# Charge and nonpolar contact in an antibody against acyl-CoA-binding protein

How does an antibody grip a surface crowded with charges of both signs? This largely helical site on acyl-CoA-binding protein (ACBP) mixes lysines and glutamates with leucines and aromatic rings. Covering nonpolar groups is generally favorable, but stripping water from neighboring charges is costly unless they find partners.

The target sequence: MGLKEDFEEHAEKVKSLTKKPSDADLLILYGLFKQATVGPVNTDRPGMFSMKERAKWDAWKAVEAKSKEEAMNDYITKAKQLLEADAAAA

The starting antibody Fv: VH: EVQLVESGAEVKKPGSSVKVSCKASGGDFEHDDFSWVRQAPGQGLEWMGRIAPYFDIIRYAQKFQGRVTITADESTSTAYMELSSLRSEDTAVYYCARRPMRFEGKVEIYWGQGTTVTVSS VL: QSALTQPASVSGSLGQSVTISCTGTSSDVGRLRHVSWYQQHPGKAPNLMIYDTNRASGVSNRFSGSKSGNTASLTISGLQAEDEADYYCSSTDKGRKSVFGGGTKLTVL

Computed backbone of the complex, before any changes:
């Protein structure tokens, strides 16, 4: 299985977790997903009246130095961590 | 309780556009996936596209690429599908379908009641 | 049209079993990936029956799904009158796009 295929499969698998990830974990997944699929942030930071969008942008900005391939690997690692913790809790 | 209510039936002329709404209640709108599926009279189901609002993921079937726009408005918990450059073959029932982010290992999909769009001159 | 091939119709007698096939292509675009099965009664929205090989919430254990190579199968045992409906398979590929099969009309004799 290639890296892109593995990345996309894990992006789908996290939709089947038995416990909803924390907001922090969702932001980590979001930032890595955007870096993996788009690359570095390419928009300005949202204004203060858009606090949810600012948090998401900040999560994306935080990983801007990663290559798309590194972001894919890190996403897979984070998804596996969540899936493993979810299975152990069951 | 998860519910989906679609906008009412529409009659359109060829060349115009239609925008169907799908108002969701219950669940976690921002983190759920929304799909649009249509069915022409006497025909099978046809997938049009999907949106996952939280991740900014939007995907369209190749057949509709360039004519379909799928959006979501979290503030009103409403998903939208807009189809432009309508033709008579676009006459169909348009369904929205919601896949909640599932946390118990089983997948559920909730469907709207369908919106009939008729394209005639 | 559809990249997934289903028989146009199948029939079975009350109490018997029936299997509906769904065959993808060998190309990356049409290959079976995550396969789902939907039941649709006339005038109603579709209803999810099987996702991958798992029954959806509330679905009778008379319904089972399997997949081997590029063919998925829906098996309905102990046929009942209410099973008479249209059945669709779908496949969701690695790019998160989906496609439906052409549908199979099940007649219960």

Every structure and binding effect described here is computed, not measured. H: and L: mark the antibody's heavy and light chains, and unprefixed residues belong to ACBP. Numbering is sequential along each chain. Each trial modifies the template, the best design so far, and is compared with it.

## H:D33Y/H:Y54F

H:Asp33 forms a salt bridge with Lys15, while H:Tyr54 lies against Leu26, Tyr30 and Lys56. What happens when they become tyrosine and phenylalanine, respectively?

The predicted effect is negative, and the template stays. No reliable binding pose emerges. Losing the salt bridge is a plausible cause, but this trial cannot separate the replacements.

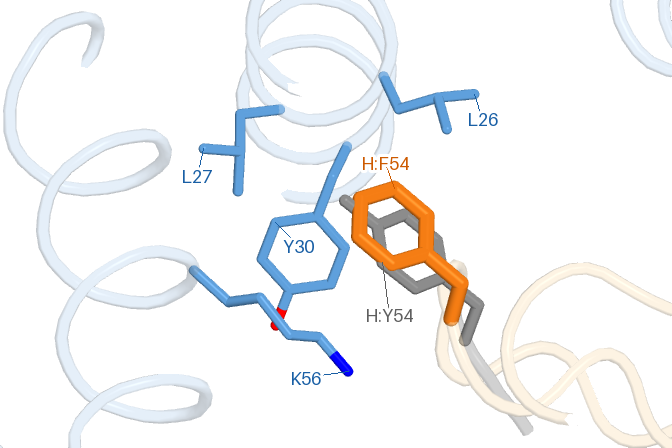
H:Y54F beside Leu26, Leu27, Tyr30 and Lys56, with the old side chain gray, the new one orange and target residues blue. Here and below, any dashes link polar atoms that lie close in one sampled model; the text counts only contacts that most of the models share.

## H:D56T/H:R99F

H:Asp56 hydrogen-bonds to Tyr30 and pairs with Lys34, and H:Arg99 pairs with Glu12. Can threonine and phenylalanine take their places?

Together they are expected to reduce affinity and are dropped. The new geometry is uncertain, but neither neutral side chain can form a salt bridge, which may explain the loss.

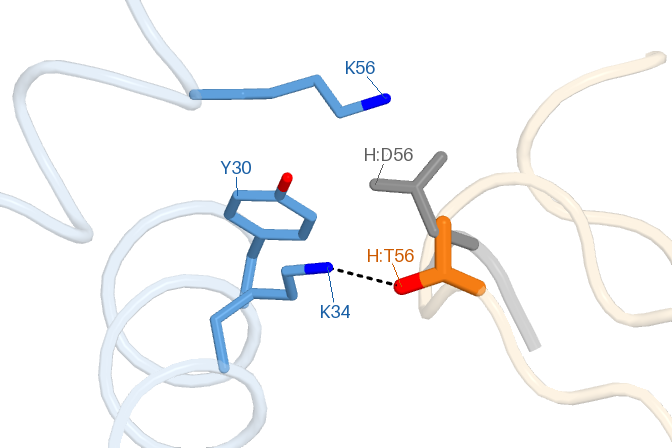
H:D56T with Tyr30, Lys34 and Lys56.

## H:D56F/L:Y51N

Suppose H:Asp56, the partner of Tyr30 and Lys34, becomes phenylalanine, while the framework residue L:Tyr51, which hydrogen-bonds to Glu12, becomes asparagine. How does the design fare?

The pair is predicted to be damaging and is set aside. No dependable structure results, but the ring may leave Lys34 unpaired, and asparagine may not reach Glu12.

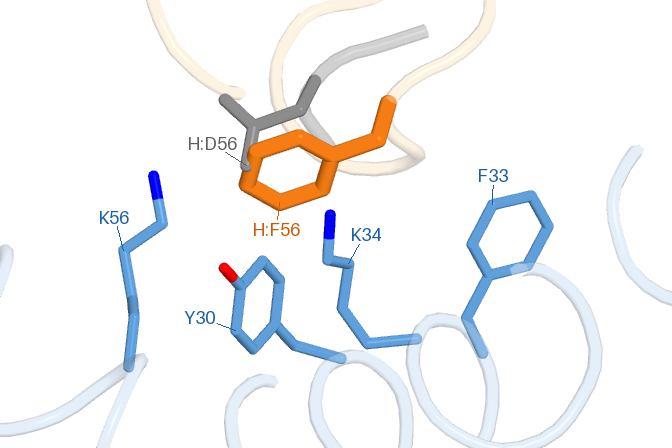
H:D56F with Tyr30, Phe33, Lys34 and Lys56.

## H:Y54W/H:F103L

H:Tyr54 touches Leu26, Tyr30 and Lys56. H:Phe103, in CDR-H3, lies along the loop from Leu17 to Pro21, with a backbone hydrogen bond to Leu17. What if the first grows to tryptophan and the second shrinks to leucine?

The combination is predicted to be tolerated, without displacing the template. Tryptophan contacts Leu26, Leu27, Lys52 and Lys56 and hydrogen-bonds to the Leu26 backbone, while leucine only grazes Thr18 and Lys20. A gain may offset a loss, or both may matter little.

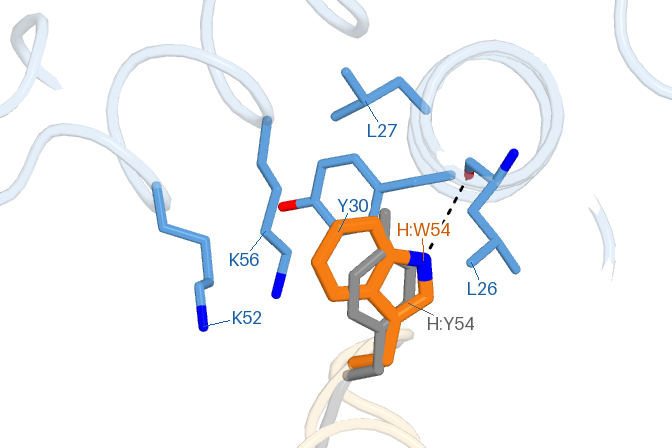
H:Y54W among Leu26, Leu27, Tyr30, Lys52 and Lys56.

## H:Y54F

Does H:Tyr54 need its hydroxyl where it meets Leu26, Tyr30 and Lys56, or will phenylalanine serve?

Predicted affinity is about unchanged, and the template keeps tyrosine. Phenylalanine retains those neighbors and the backbone hydrogen bond to Lys56, so the ring seems to be what counts. This points to H:D33Y as the likelier source of harm in the first trial.

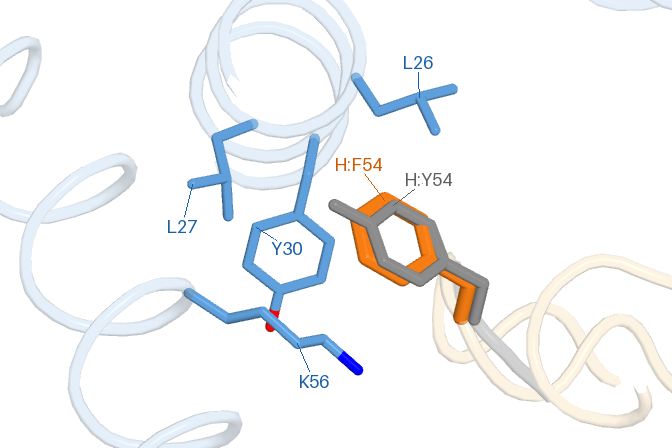
H:Y54F with Leu26, Leu27, Tyr30 and Lys56.

## H:F55L/H:F103E

H:Phe55, in CDR-H2, rests against Leu29, Tyr30 and Phe33, and H:Phe103 follows the Leu17 to Pro21 loop. What comes of exchanging these rings for leucine and glutamate?

The predicted effect is negative, so both rings stay. The complex cannot be modelled with confidence, although reduced nonpolar contact at either site is a reasonable explanation.

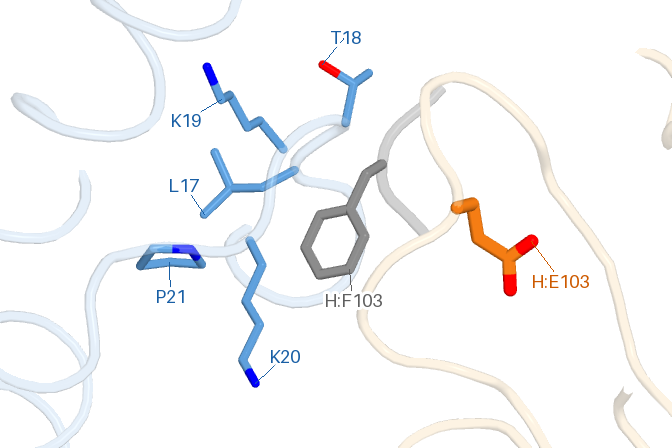
H:F103E beside the loop from Leu17 to Pro21.

## H:E104G

H:Glu104 makes only glancing contact with Thr18. Does replacing it with glycine matter?

The replacement is expected to reduce affinity and is not kept. No clear pose emerges, and so marginal a contact does not explain the result. Glycine might loosen CDR-H3, or the lost charge might have complemented nearby target lysines.

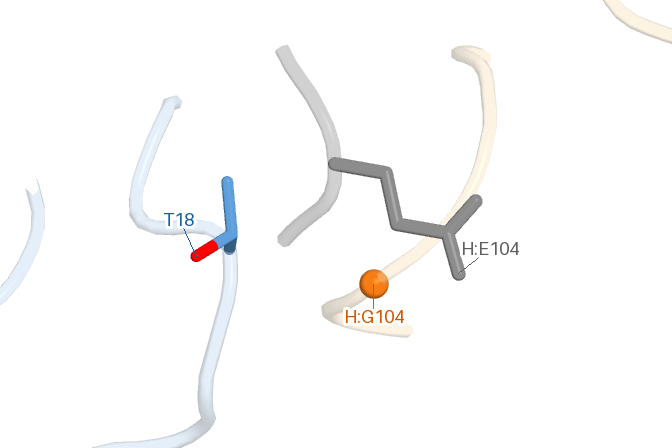
H:E104G near Thr18.

## H:H31N/H:F103R

H:His31 brushes Lys15 and Leu26, while H:Phe103 covers the Leu17 to Pro21 loop. What should we expect from asparagine and arginine in their places?

This pair is predicted to be damaging, leaving the starting design as the template. Without a trustworthy pose, the loss cannot be assigned to either replacement.

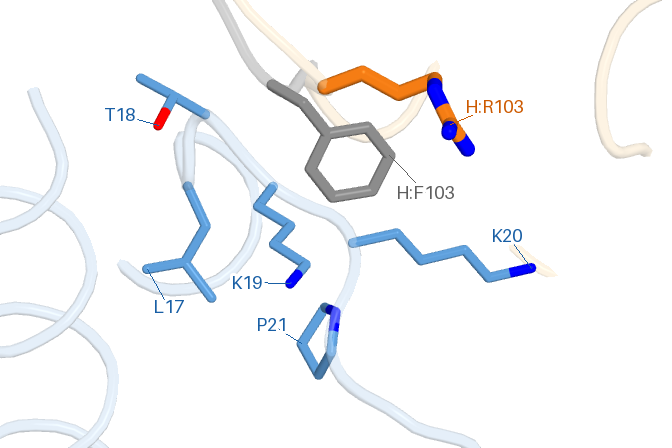
H:F103R laid onto the template's pose, beside Leu17 through Pro21.

## H:F103R/L:H34F

Arginine again replaces H:Phe103 on the target loop, and phenylalanine now replaces L:His34, a CDR-L1 residue with no consistent target contact. Which way does this combination go?

It is predicted to be advantageous and becomes the template. L:Phe34 settles against Glu12, H:Arg103 only skims Thr18 and Lys19, and H:Arg102 gains contact with Lys20. The new ring probably helps by covering the hydrocarbon part of the glutamate, though neither replacement is tested alone.

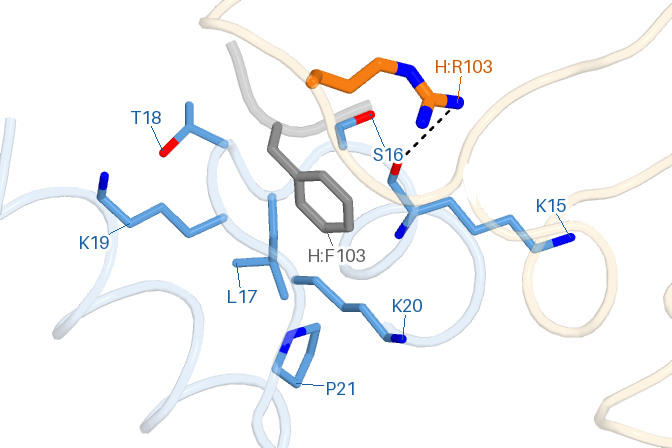
H:F103R with the stretch from Lys15 to Pro21.

## H:Y54E

In this template, H:Tyr54 contacts Leu26, Tyr30 and Lys56 and hydrogen-bonds to the Leu27 backbone. How does glutamate do among these neighbors?

The predicted effect is strongly negative, and tyrosine stays. The variant has no well-defined pose. Since phenylalanine and tryptophan are accommodated here, the likely problem is trading a broad ring for a charge beside leucine, a cost that Lys56 apparently cannot repay.

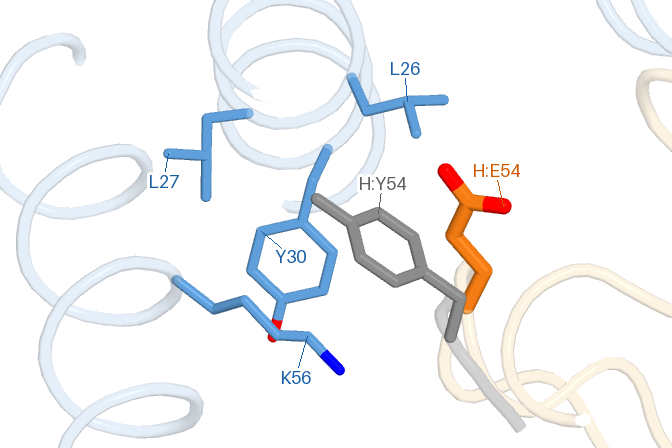
H:Y54E laid onto the template's pose, with Leu26, Leu27, Tyr30 and Lys56.

## L:R96F

L:Arg96, in CDR-L3, lightly touches Glu8, Ala11, Glu12 and Phe33. What does phenylalanine do in its place?

It is expected to enhance affinity greatly and enters the template. The ring fits closely against those same residues. The L:Gly95 backbone also gains a hydrogen bond to Glu8, and H:Arg99 comes against Lys15. Despite its acidic neighbors, this spot seems to act as a nonpolar surface built from alanine, phenylalanine and the glutamates' carbon atoms.

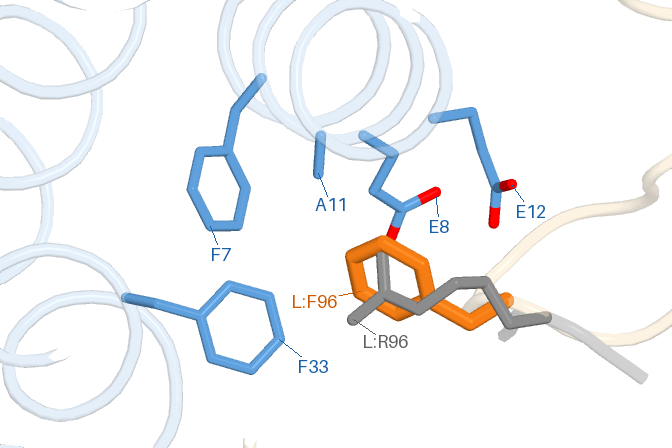
L:R96F among Phe7, Glu8, Ala11, Glu12 and Phe33.

## H:R102Q/L:R33H

H:Arg102 contacts Ser16 and Leu17 and hydrogen-bonds to the Ser16 backbone, while L:Arg33 just reaches Glu5 and Glu9. What changes with glutamine and histidine?

The pair is predicted to be tolerated, and the template is retained. Glutamine moves against Lys19 and Lys20, histidine hydrogen-bonds to Glu5, and H:Met101 and H:Arg103 form backbone hydrogen bonds with Leu17. CDR-H3 appears able to meet this loop in different, comparable ways.

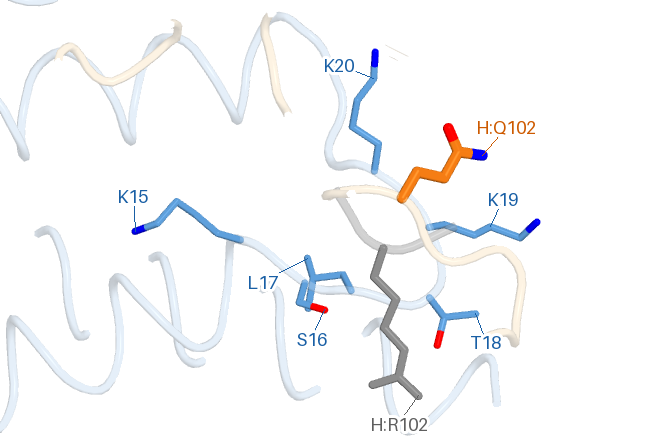
H:R102Q beside Lys15 through Lys20.

## H:R102T/L:F96N

Now threonine replaces H:Arg102 beside Ser16 and Leu17, and asparagine replaces L:Phe96 against Glu8, Ala11, Glu12 and Phe33. What follows?

The predicted effect is negative, and neither is adopted. Threonine contacts Lys19 and Lys20, as glutamine does, but asparagine finds no lasting contact, and the salt bridge from H:Arg50 to Glu12 disappears. Removing the ring is therefore the more probable cause.

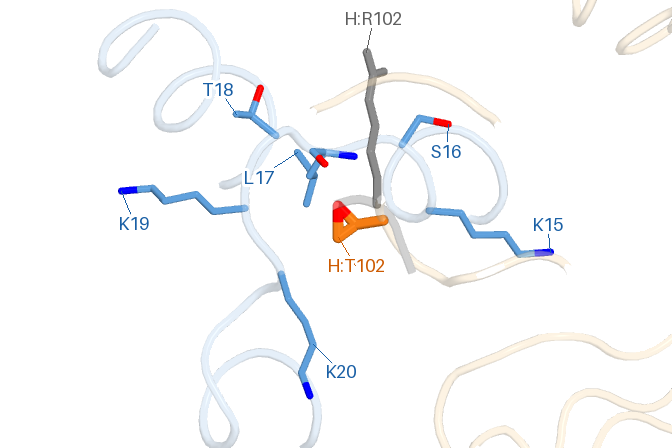
H:R102T beside Lys15 through Lys20.

## H:F55E/H:R103L

H:Phe55 sits on Leu29, Tyr30 and Phe33, and H:Arg103 now lies near the like charge of Lys20. How do glutamate and leucine shift the balance?

They are expected to reduce affinity, so the template stands. Glutamate forms a salt bridge with Lys15, and leucine scarcely meets Thr18. The lost aromatic packing probably outweighs both the new ion pair and any relief from repulsion.

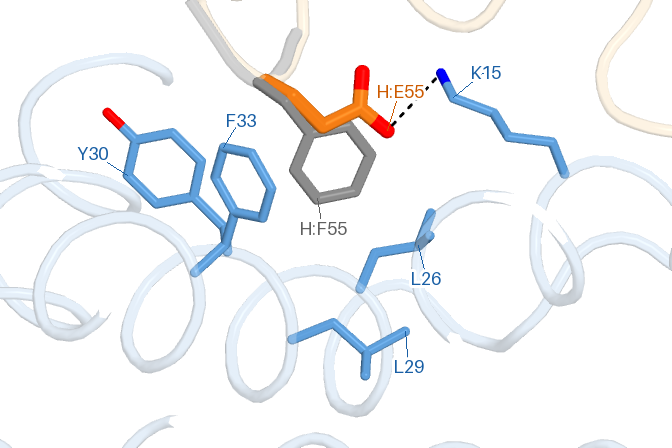
H:F55E with Lys15, Leu26, Leu29, Tyr30 and Phe33.

## H:A52Y/H:G105H

H:Ala52 is at the edge of contact with Lys15, and H:Gly105 shares a backbone hydrogen bond with Thr18. What happens when these small residues become tyrosine and histidine?

The replacements are predicted to be damaging and are discarded. Tyrosine lies against Lys15, but H:Asp33 loses its packing there, and H:Arg50 gives up Glu12 and sits near the positive Lys15. Histidine loses the bond to Thr18. The added bulk may disturb existing interactions at either site.

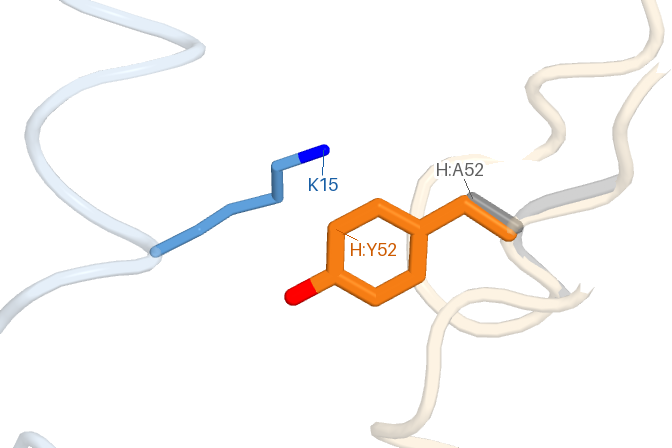
H:A52Y next to Lys15.

## H:D56E/H:I57L

H:Asp56 engages Tyr30 and Lys34, and H:Ile57 rests on Phe33. Do their close relatives, glutamate and leucine, make a difference?

The predicted effect is positive, and both join the template. Glutamate keeps the aspartate's bonds, lies against Tyr30 and adds a salt bridge with Lys56, although it approaches the negative Glu53. Leucine stays on Phe33, and elsewhere L:Phe96 reaches Phe7. The longer acid offers a plausible explanation, but the pair must share the credit.

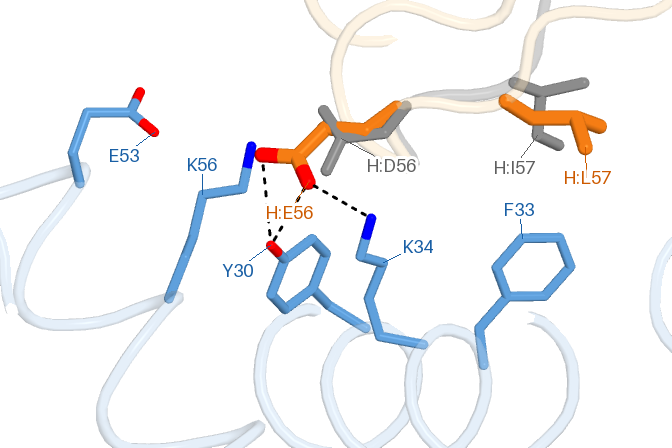
H:D56E/H:I57L with Tyr30, Phe33, Lys34, Glu53 and Lys56.

## H:E30S/H:Y54I

H:Glu30 pairs with Lys52 but also lies near Glu53, while H:Tyr54 contacts Leu26, Tyr30 and Lys56. How do serine and isoleucine compare?

They are expected to reduce affinity sharply, and the template is unchanged. Serine hardly reaches Lys52, and isoleucine keeps only the backbone hydrogen bond to Lys56. Farther away, H:Arg99 and L:Tyr51 lose their bonds to Glu12. A branched side chain seems a poor substitute for the ring, though the missing Lys52 salt bridge may also contribute.

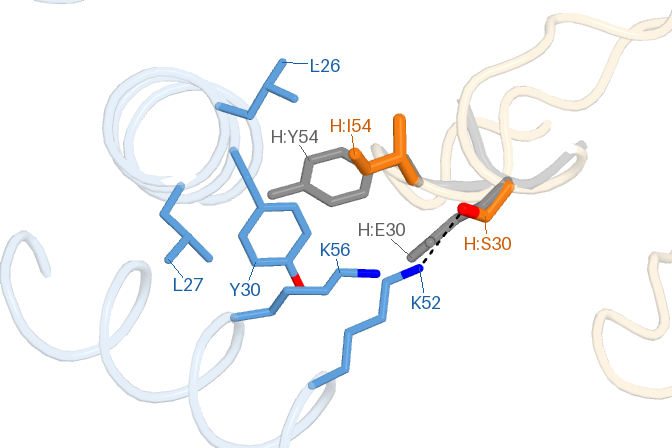
H:E30S/H:Y54I with Leu26, Leu27, Tyr30, Lys52 and Lys56.

## H:D56E/H:I57L/H:F103R/L:H34F/L:R96F

These replacements together define the best design of the series, which is predicted to bind far better than the start.

Its sequence: VH: EVQLVESGAEVKKPGSSVKVSCKASGGDFEHDDFSWVRQAPGQGLEWMGRIAPYFELIRYAQKFQGRVTITADESTSTAYMELSSLRSEDTAVYYCARRPMRREGKVEIYWGQGTTVTVSS VL: QSALTQPASVSGSLGQSVTISCTGTSSDVGRLRFVSWYQQHPGKAPNLMIYDTNRASGVSNRFSGSKSGNTASLTISGLQAEDEADYYCSSTDKGFKSVFGGGTKLTVL

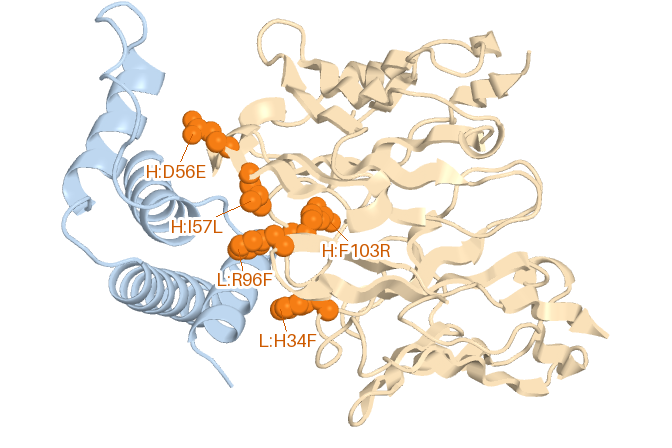
The whole final complex, with ACBP pale blue, the antibody pale orange and side chains that differ from the start as orange spheres.

What, then, does ACBP want from a binder? The predictions favor aromatic rings against its helices: H:54 on Leu26, Tyr30 and Lys56, H:55 on Leu29, Tyr30 and Phe33, and L:96 on Phe7, Glu8, Ala11 and Phe33. A ring at L:34, along Glu9, Glu12 and Lys13, probably helps too. The evidence is clearest at H:54 and L:96, where single replacements are tested.

Around these rings, the favored designs match the target's charges. Acids at H:33 and H:30 meet Lys15 and Lys52, glutamate at H:56 reaches Lys34 and Lys56, and H:Arg99 and L:Tyr51 engage Glu12. Support for these comes from paired replacements, so their individual importance is less certain. H:102 and H:103 appear more adaptable, depending on the accompanying changes.

The predictions argue against putting acids in place of the CDR-H2 rings, removing the charges that pair with Lys15, Lys34 or Glu12, enlarging H:52 and H:105 together, or placing glycine at H:104. Even amid so many charges, they favor a ring where it can lie closely against nonpolar atoms.